# Substitutions in a minibinder against TipAS

The target was a TipAS antibiotic-recognition domain-containing protein from an uncultured Rothia species.

Target sequence: MAPKNEQLSAAEKAEIMGEGFSLAHQQQAQERYGNTADWAEYQRRTATMNSADWQNGKQQAEEVEQALVEAFTRGVKPGDEEANALAERHRASLFFFEVTPAKHAILARGYVADPRFKAHYEKLAIGLAEWLREVIYENARAHGVDPENAAWG

Starting minibinder sequence: VSLDDLEFLFQFFMQMLYLFLAMAGVDPGDDPEDLEEIDRFYRYLLRNLDEFTIEQLFELMEEFFFEIFFRYVERNQ

Modelled complex:
């Protein structure tokens, strides 16, 4: 039986992604945002990734998450030297584009506010999402960023 | 692909979506219809993991998340 996933038609993709799916939307997004540095960097970094590259990225993310759980369980406090080092490892594991301490702080708000983000970290350890936000916030402060007022750029 | 592959790529794209919305000056919504659409997409992928290589899964997720990004931007600008 031939694999269904060899190539999906535009109609099949629209059925999977919802009735509003449109190739014109992809073109409009590319026209409007494609020249931004982060969008361009994302495309450059991912354009040559093969299966082994994705598996390596997954492994790196899992190792960082395990280190975060271990530190949390030991009672490492946000702002400690170890906590700042873990924040830097976590920031580096986000390889889609350059994630500055300011962007990292913006993202950390989502880890607590967005139910899917929060659920991901809480599945690893109860209280991890809020602890991680504080770890990222204190690391941002160490880089001269006010995490509660961090803005893009 | 495995469940771990799906969860990694989904987390990858959720994080990138959140940051791209911030770039565009758009707050991520908690509108139930938007959350349901993302959840339906996730459930479809979960039911069909063995139909995709990780590279194919990445391509499909990229298209979905950029469509969601565009819809959020258009609704809030």
């Amino acid at each position: 039986m031939a694999p269904k996933n060899e190539q999906l038609s535009a109609a099949e993709k629209a059925e999977i992604m919802g009735e509003g799916f449109s190739l014109a939307h992809q073109q409009q997004a590319q026209e409007r945002y494609g020249n931004t540095a982060d969008w361009a960097e994302y495309q450059r970094r991912t354009a040559t990734m093969n299966s082994a590259d994705w598996q390596n990225g997954k492994q790196q993310a899992e190792e960082v998450e395990q280190a975060l759980v271990e530190a949390f369980t030991r009672g490492v406090k946000p702002g400690d030297e170890e906590a700042n080092a873990l924040a830097e490892r976590h920031r580096a594991s986000l390889f889609f584009f350059e994630v500055t301490p300011a962007k990292h702080a913006i993202l950390a708000r989502g880890y607590v506010a967005d139910p899917r983000f929060k659920a991901h970290y809480e599945k690893l350890a109860i209280g991890l999402a809020e602890w991680l936000r504080e770890v990222i916030y204190e690391n941002a402060r160490a880089h001269g960023v006010d995490p509660e007022n961090a803005a893009w750029g | 692909v495995s469940l771990d592959d799906l969860e990694f790529l989904f987390q990858f794209f959720m994080q990138m979506l959140y940051l791209f919305l911030a770039m565009a000056g758009v707050d991520p919504g908690d509108d139930p219809e938007d959350l349901e659409e993302i959840d339906r997409f996730y459930r479809y992928l979960l039911r069909n993991l063995d139909e995709f290589t990780i590279e194919q899964l990445f391509e499909l997720m990229e298209e979905f998340f950029f469509e969601i990004f565009f819809r959020y931007v258009e609704r809030n600008q």

All structures came from modelling, and every effect on binding was predicted from those models rather than measured.

## Trial 1: M14L, F66M, E67D

M14L, F66M and E67D left predicted binding about the same. In binder helix 1, leucine kept methionine's contacts with target R116 and F117. In helix 4, M66 still touched target W39 and Y42, while the shorter D67 traded a hydrogen bond to Q26 for one to the S22 backbone. The starting design remained the template, the best design so far.

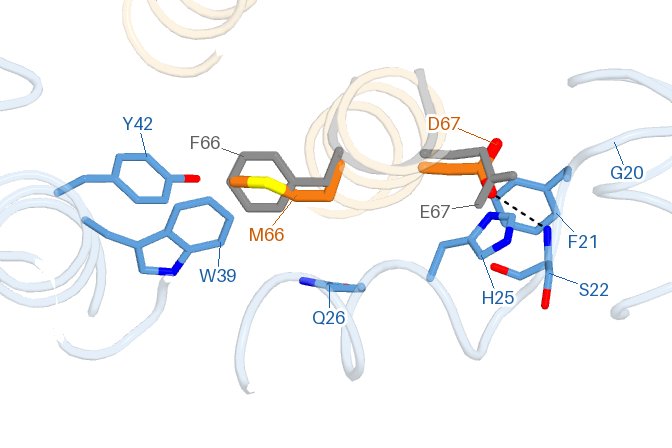
E67D and F66M near target H25, Q26, W39 and Y42, with old side chains gray, new ones orange and target residues blue. These views use one predicted model apiece and draw its polar contacts as dashes; the description keeps to bonds found in a majority of the models.

## Trial 2: L19P, F41K, F58M

With L19P, F41K and F58M, predicted binding was far weaker, and the template stayed. L19 had nestled among target F96, F97, K103, I106, L107 and W152; proline reached only L107 and W152. It also lacks the backbone NH a helix needs, making it the likeliest cause. K41 gave up contact with target I16, and M58 lost Y42 and T46.

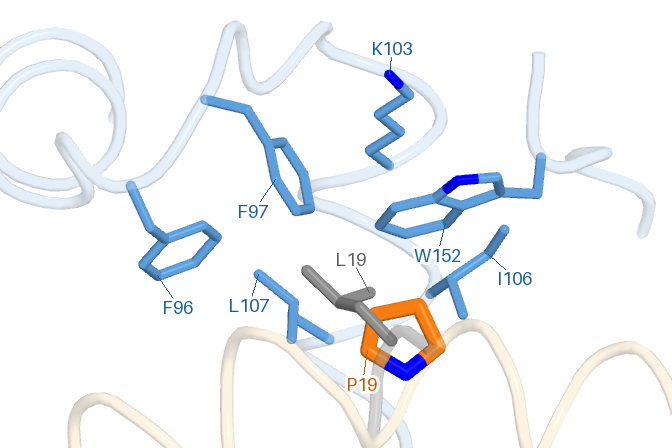
L19P among target F96, F97, I106, L107 and W152.

## Trial 3: Q11R, F20L, L35N

Q11R, F20L and L35N came out ahead in the prediction and entered the template. R11 in helix 1 added a hydrogen bond to target H120, and N35, in a loop, turned a glancing contact with target R116 into a hydrogen bond. The smaller L20 kept target F97 but left D38 and W39. Better polar pairing may have helped, though no substitution was isolated.

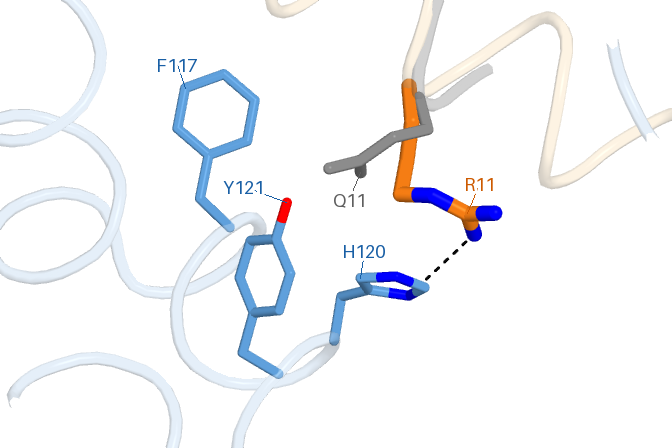
Q11R beside target F117, H120 and Y121.

## Trial 4: F8P, Q15L, F64R

The calculation disfavored F8P, Q15L and F64R, so they were dropped. P8 put proline into helix 1 and lost target G57, A61 and F95. L15 could not reproduce glutamine's hydrogen bond to target Y111 and also lost F96. Either change could have outweighed the new bond from R64 to the target M17 backbone.

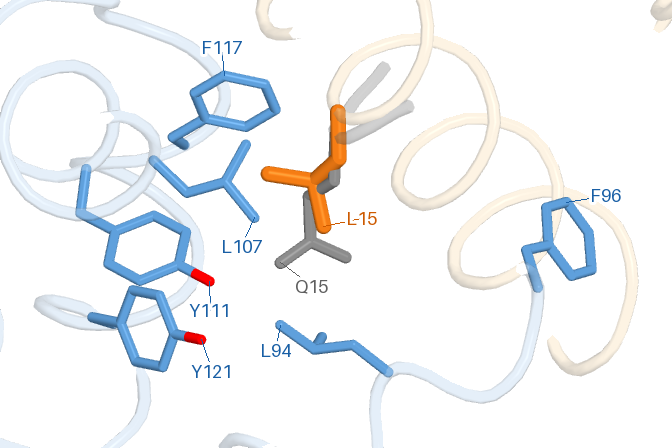
Q15L near target F96, L107, Y111 and F117.

## Trial 5: F8W, G29L, E67D

F8W, G29L and E67D made no clear difference to the prediction, and the template held. Tryptophan covered much the same target surface as F8, including W54, K58 and F95. Loop residue L29 reached target R109 and A113, where glycine had no steady partner, and D67 again exchanged Q26 for S22.

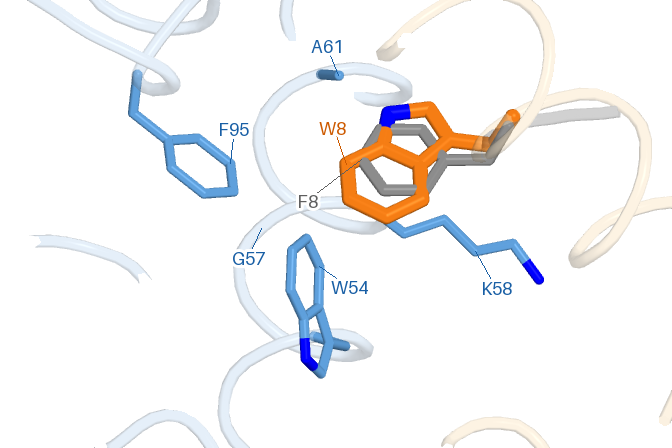
F8W against target W54, K58 and F95.

## Trial 6: L20I, L60I, F66Y

Predicted binding was weaker with L20I, L60I and F66Y, and none was kept. I20 added target W39, I60 added M17, and Y66 left Y42 for A29 and a hydrogen bond to the Q30 backbone. These contacts did not explain the decline, although isoleucine's branching near the backbone suits a helix less well than leucine does.

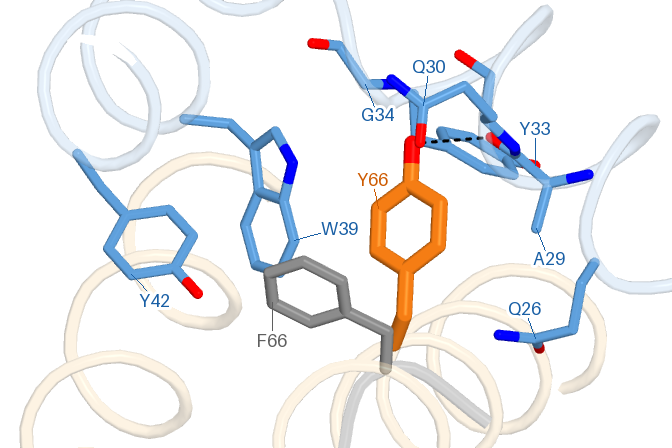
F66Y near target A29, Q30, W39 and Y42.

## Trial 7: Q15Y, Y18F, E55H

Q15Y, Y18F and E55H fell far behind in the prediction and were discarded. The bulky Y15 bonded to target Y121 instead of Y111 and lost F96. F18 kept its nonpolar contacts but lacked the hydroxyl that had bonded to the target G110 backbone, and H55 lost the bond to the S51 backbone. As in trial 4, displacing Q15 was a plausible contributor.

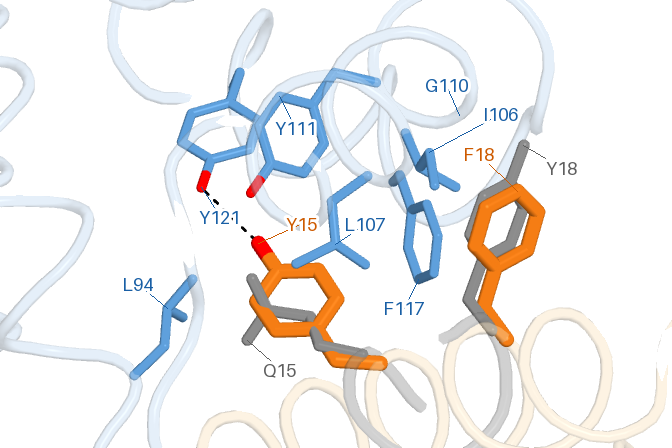
Q15Y and Y18F near target G110, Y111, F117 and Y121.

## Trial 8: F13Y, L19I, E63Y

The prediction was essentially unchanged by F13Y, L19I and E63Y, as was the template. Y13 added a hydrogen bond to target Y42, while Y63 gave up the salt bridge with target K13. Unlike proline, I19 stayed against target F96, F97, K103 and L107, suggesting that this hydrophobic site accepted a similar aliphatic shape.

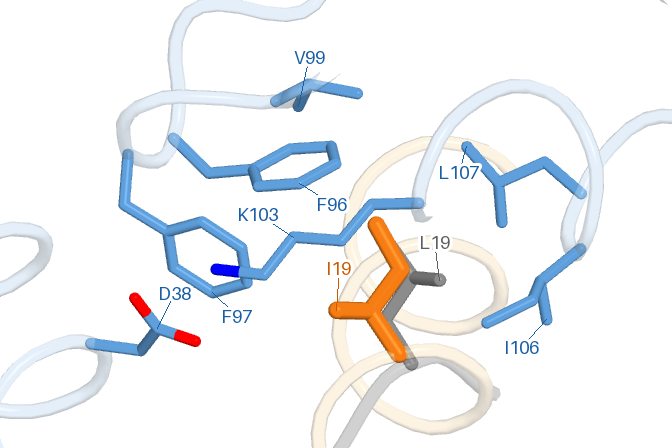
L19I among target F96, F97, V99 and L107.

## Trial 9: D4S, M23E, E63D

D4S, M23E and E63D came out level with the template and were not adopted. S4 removed a like-charge approach to target E62 and hydrogen-bonded to K58. E23, however, left target W152 and put its negative charge near D38, so the effects may have cancelled. D63 preserved the salt bridge with target K13.

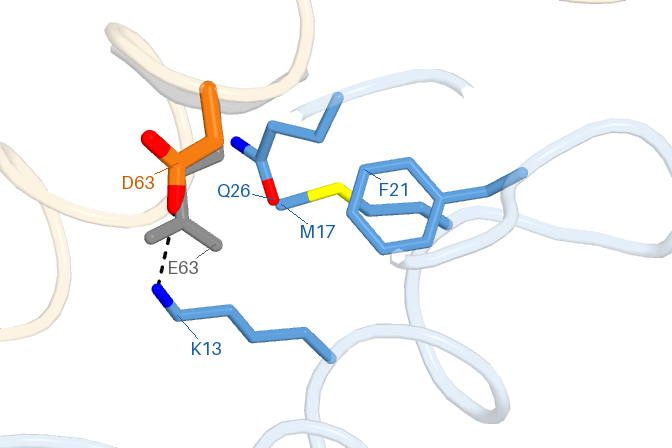
E63D beside target K13 and M17.

## Trial 10: D5T, M23E, F58I

Predicted binding was stronger with D5T, M23E and F58I, which were carried into the template. T5 still touched target K58 but lost the salt bridge there and the hydrogen bond to Q55. E23 again sat near target D38, and I58 in helix 4 kept W54 while losing Y42 and T46. These local changes did not explain the gain. Small shifts elsewhere may have mattered, as binder Y18 bonded to target D114 and binder L20 reached W39.

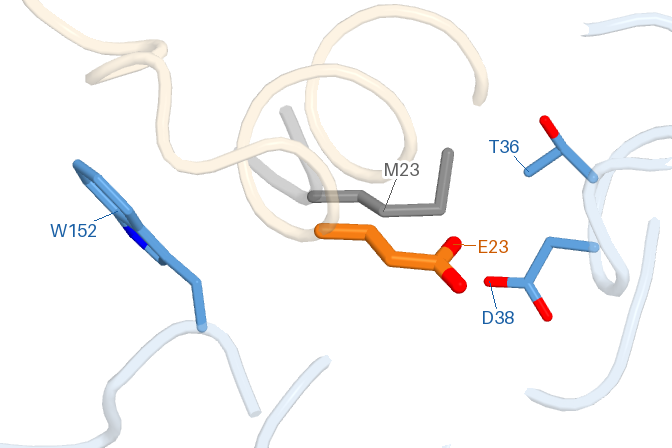
M23E near target T36, D38 and W152.

## Trial 11: Y44L, E55N, E63N

Y44L, E55N and E63N were neither favored nor disfavored by the calculation, leaving the template in place. L44 in helix 3 touched target I16 as tyrosine had, and position 55 only grazed the target with either residue. Neutral N63 kept target M17 but lost the K13 salt bridge, which again seemed dispensable.

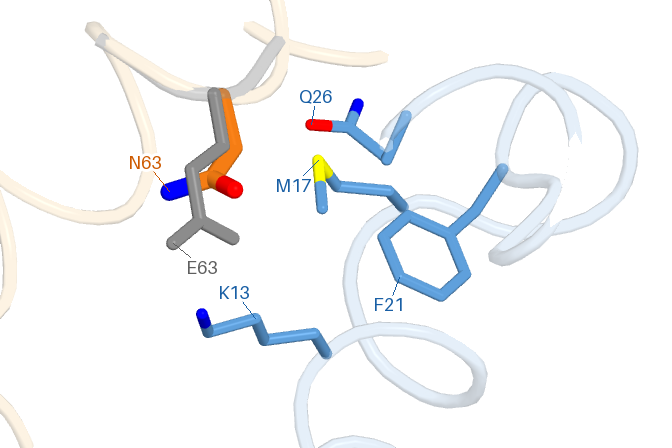
E63N near target K13, M17 and Q26.

## Trial 12: F8Y, F13Y, E63V

Predicted binding held steady with F8Y, F13Y and E63V, so the template did too. Y8 stayed against target K58 but left G57, and Y13 again bonded to Y42. V63 exchanged the K13 salt bridge for nonpolar contact with target F21 while retaining M17, another sign that this position did not need a charge.

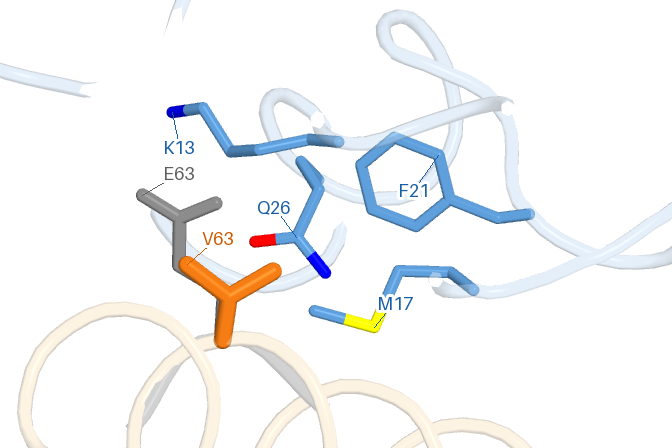
E63V near target K13, M17 and F21.

## Trial 13: D27N, P28V, L60I

D27N, P28V and L60I roughly tied with the template in the prediction and were set aside. Both loop residues lost target W152, and I60 kept I16 but lost L8. The loop's hold on W152 therefore seemed minor, and L60I looked a less likely cause of the decline in trial 6.

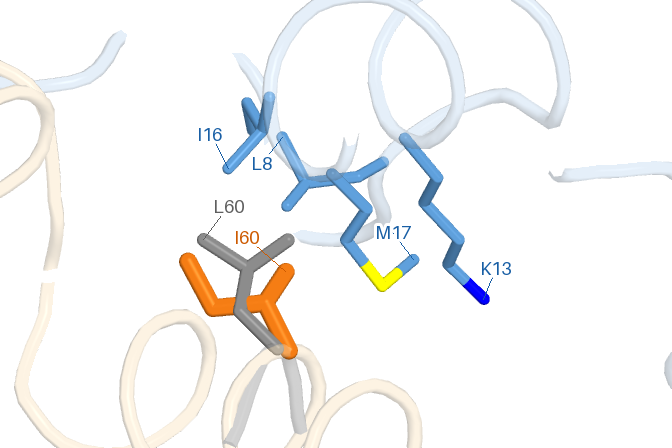
L60I beside target L8 and I16.

## Trial 14: F12T, F13I, D27T

F12T, F13I and D27T came out behind in the prediction and were not kept. F12 had sat among target Y42, W54, F95 and F96, whereas the small, polar threonine lost Y42 and only brushed the others. I13 retained Y42, and T27 lost W152, as N27 had without evident cost. An underfilled aromatic pocket was thus the likeliest explanation.

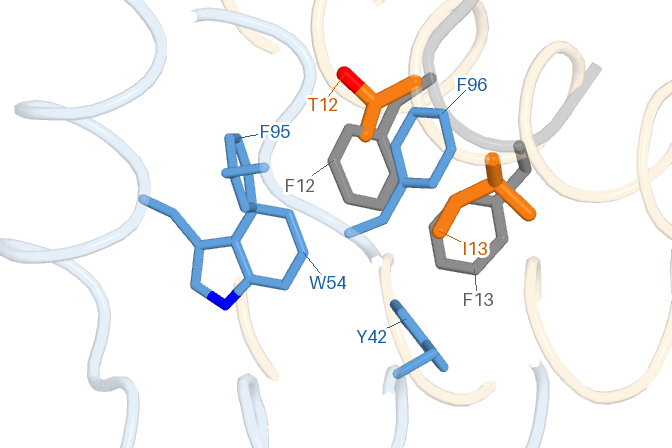
F12T and F13I near target Y42, W54, F95 and F96.

## Trial 15: F8W, F12M, I58L

With F8W, F12M and I58L, predicted binding stayed about where it was, and the template stood. M12 kept target W54 and F96 but lost Y42 and F95, while W8 gained W54 and F95. L58 touched W54 as isoleucine had. Methionine's long nonpolar chain probably filled the pocket better than threonine, perhaps with help from the tryptophan.

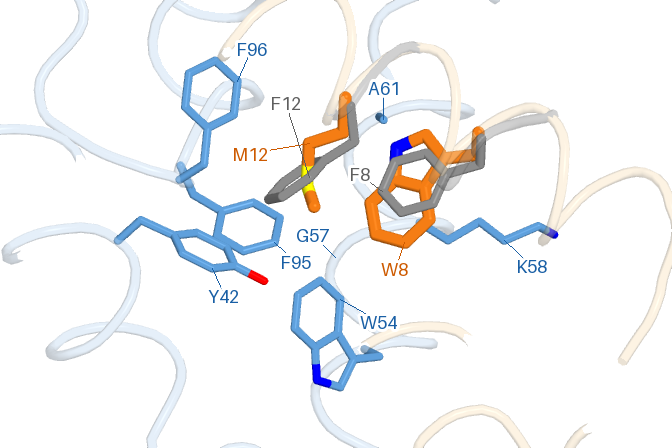
F8W and F12M around target W54, F95 and F96.

## Trial 16: E23R, F66M, E67T

The calculation was indifferent to E23R, F66M and E67T, and none was adopted. R23 removed the like-charge pairing with target D38 and reached W152. M66 kept target Y33 and W39 but lost A29 and Q30, and T67 lost the hydrogen bond to H25. Either these changes balanced or each mattered little.

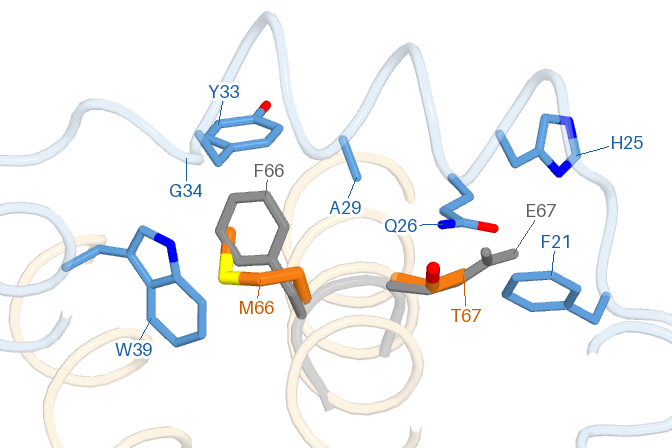
F66M and E67T near target F21, H25, Y33 and W39.

## Trial 17: D39N, F69L, F70L

D39N, F69L and F70L gave similar predicted binding, so the template was retained. N39 in helix 3 replaced a salt bridge to target R116 with a hydrogen bond. L69 still touched target Y33, and L70 kept Q28 and A29 while exchanging Y33 for H25. This end of helix 4 apparently did not require aromatic rings at these positions.

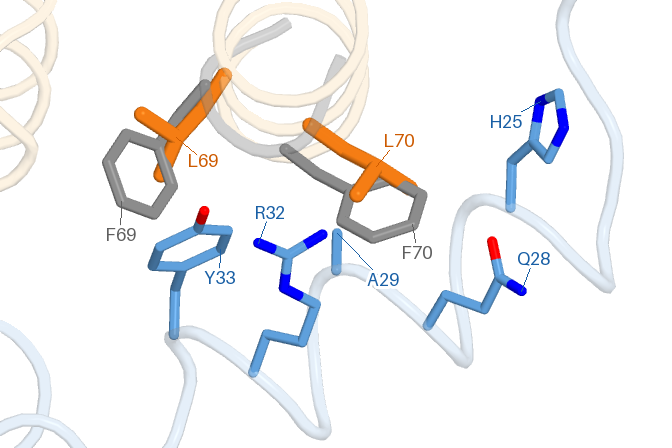
F70L and F69L along target H25, Q28, A29 and Y33.

## Trial 18: A22V, E33I, F70E

A22V, E33I and F70E scarcely moved the prediction and were left out. V22 touched target I106 and W152 as alanine had, and I33 in helix 2 traded contact with P115 for a backbone hydrogen bond to R116. E70 lost target Q28 but kept A29 and Y33, suggesting that this site could accept even a charge.

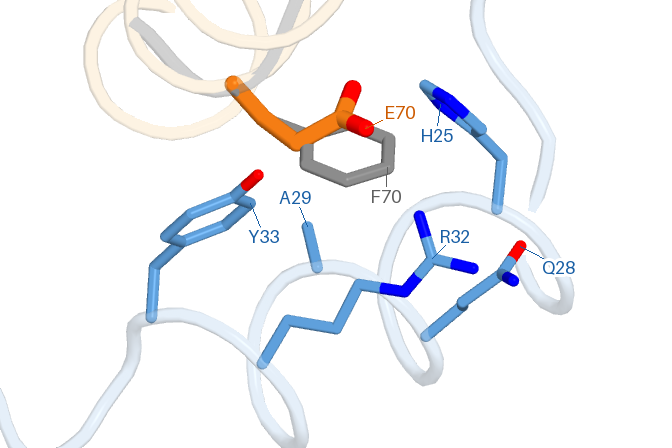
F70E near target Q28, A29, R32 and Y33.

## Trial 19: R11F, Q56K, F66R

R11F, Q56K and F66R finished about even in the prediction, and the template was kept. F11 lost the hydrogen bond to target H120 but lay against F117, H120 and Y121, so aromatic contact may have compensated. K56 lost only slight contacts with target E6 and L8. R66 kept W39 while losing A29, Q30 and Y33.

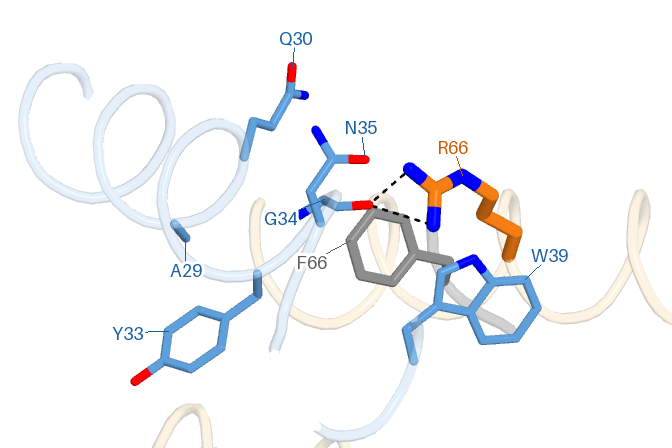
F66R near target A29, Q30, Y33 and W39.

## The final design

The best design was the template from trial 10, carrying D5T, Q11R, F20L, M23E, L35N and F58I. Its predicted binding was stronger than that of the starting design, and its interface was modelled with confidence.

Final minibinder sequence: VSLDTLEFLFRFFMQMLYLLLAEAGVDPGDDPEDNEEIDRFYRYLLRNLDEFTIEQLIELMEEFFFEIFFRYVERNQ

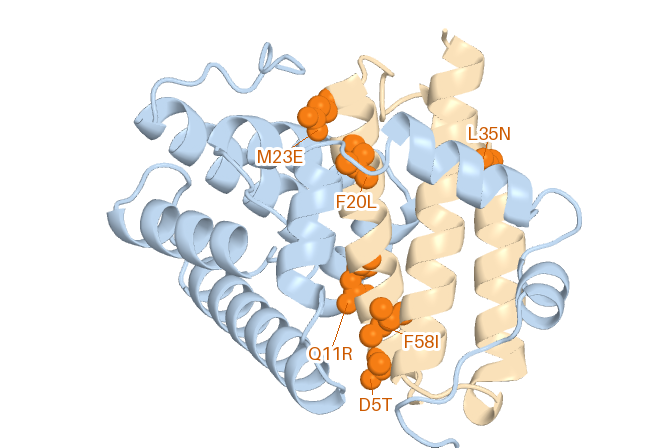
The final complex, with the target pale blue, the binder pale orange and side chains that differ from the start as orange spheres.

## What the predictions favored

Substitutions always came in groups, so preferences at single positions remained inferences. Binder helix 1 appeared to carry the core of the interface. The predictions favored an aromatic residue at position 8 beside target K58, a large nonpolar residue at 12 against target W54 and F96, and leucine or isoleucine at 19 against F96, F97 and L107. Glutamine at 15 supplied a hydrogen bond to target Y111, and both designs that replaced it fell behind. Tyrosine at 18 offered a ring for target F117 and a hydroxyl for nearby polar groups. Arginine or phenylalanine suited position 11 beside target H120.

Helix 4 provided a broad, more tolerant second surface. Isoleucine or leucine served at 58 against target W54, and positions 63, 67 and 70 accepted varied chemistry. Position 66 kept target W39 with phenylalanine, methionine or arginine, although its tyrosine variant belonged to a disfavored set. Adding a hydrogen bond or removing a like-charge pair did not reliably strengthen predicted binding.

The predictions argued most clearly against proline within helix 1, a small polar side chain at position 12, and replacing Q15 with residues that abandoned its bond to target Y111.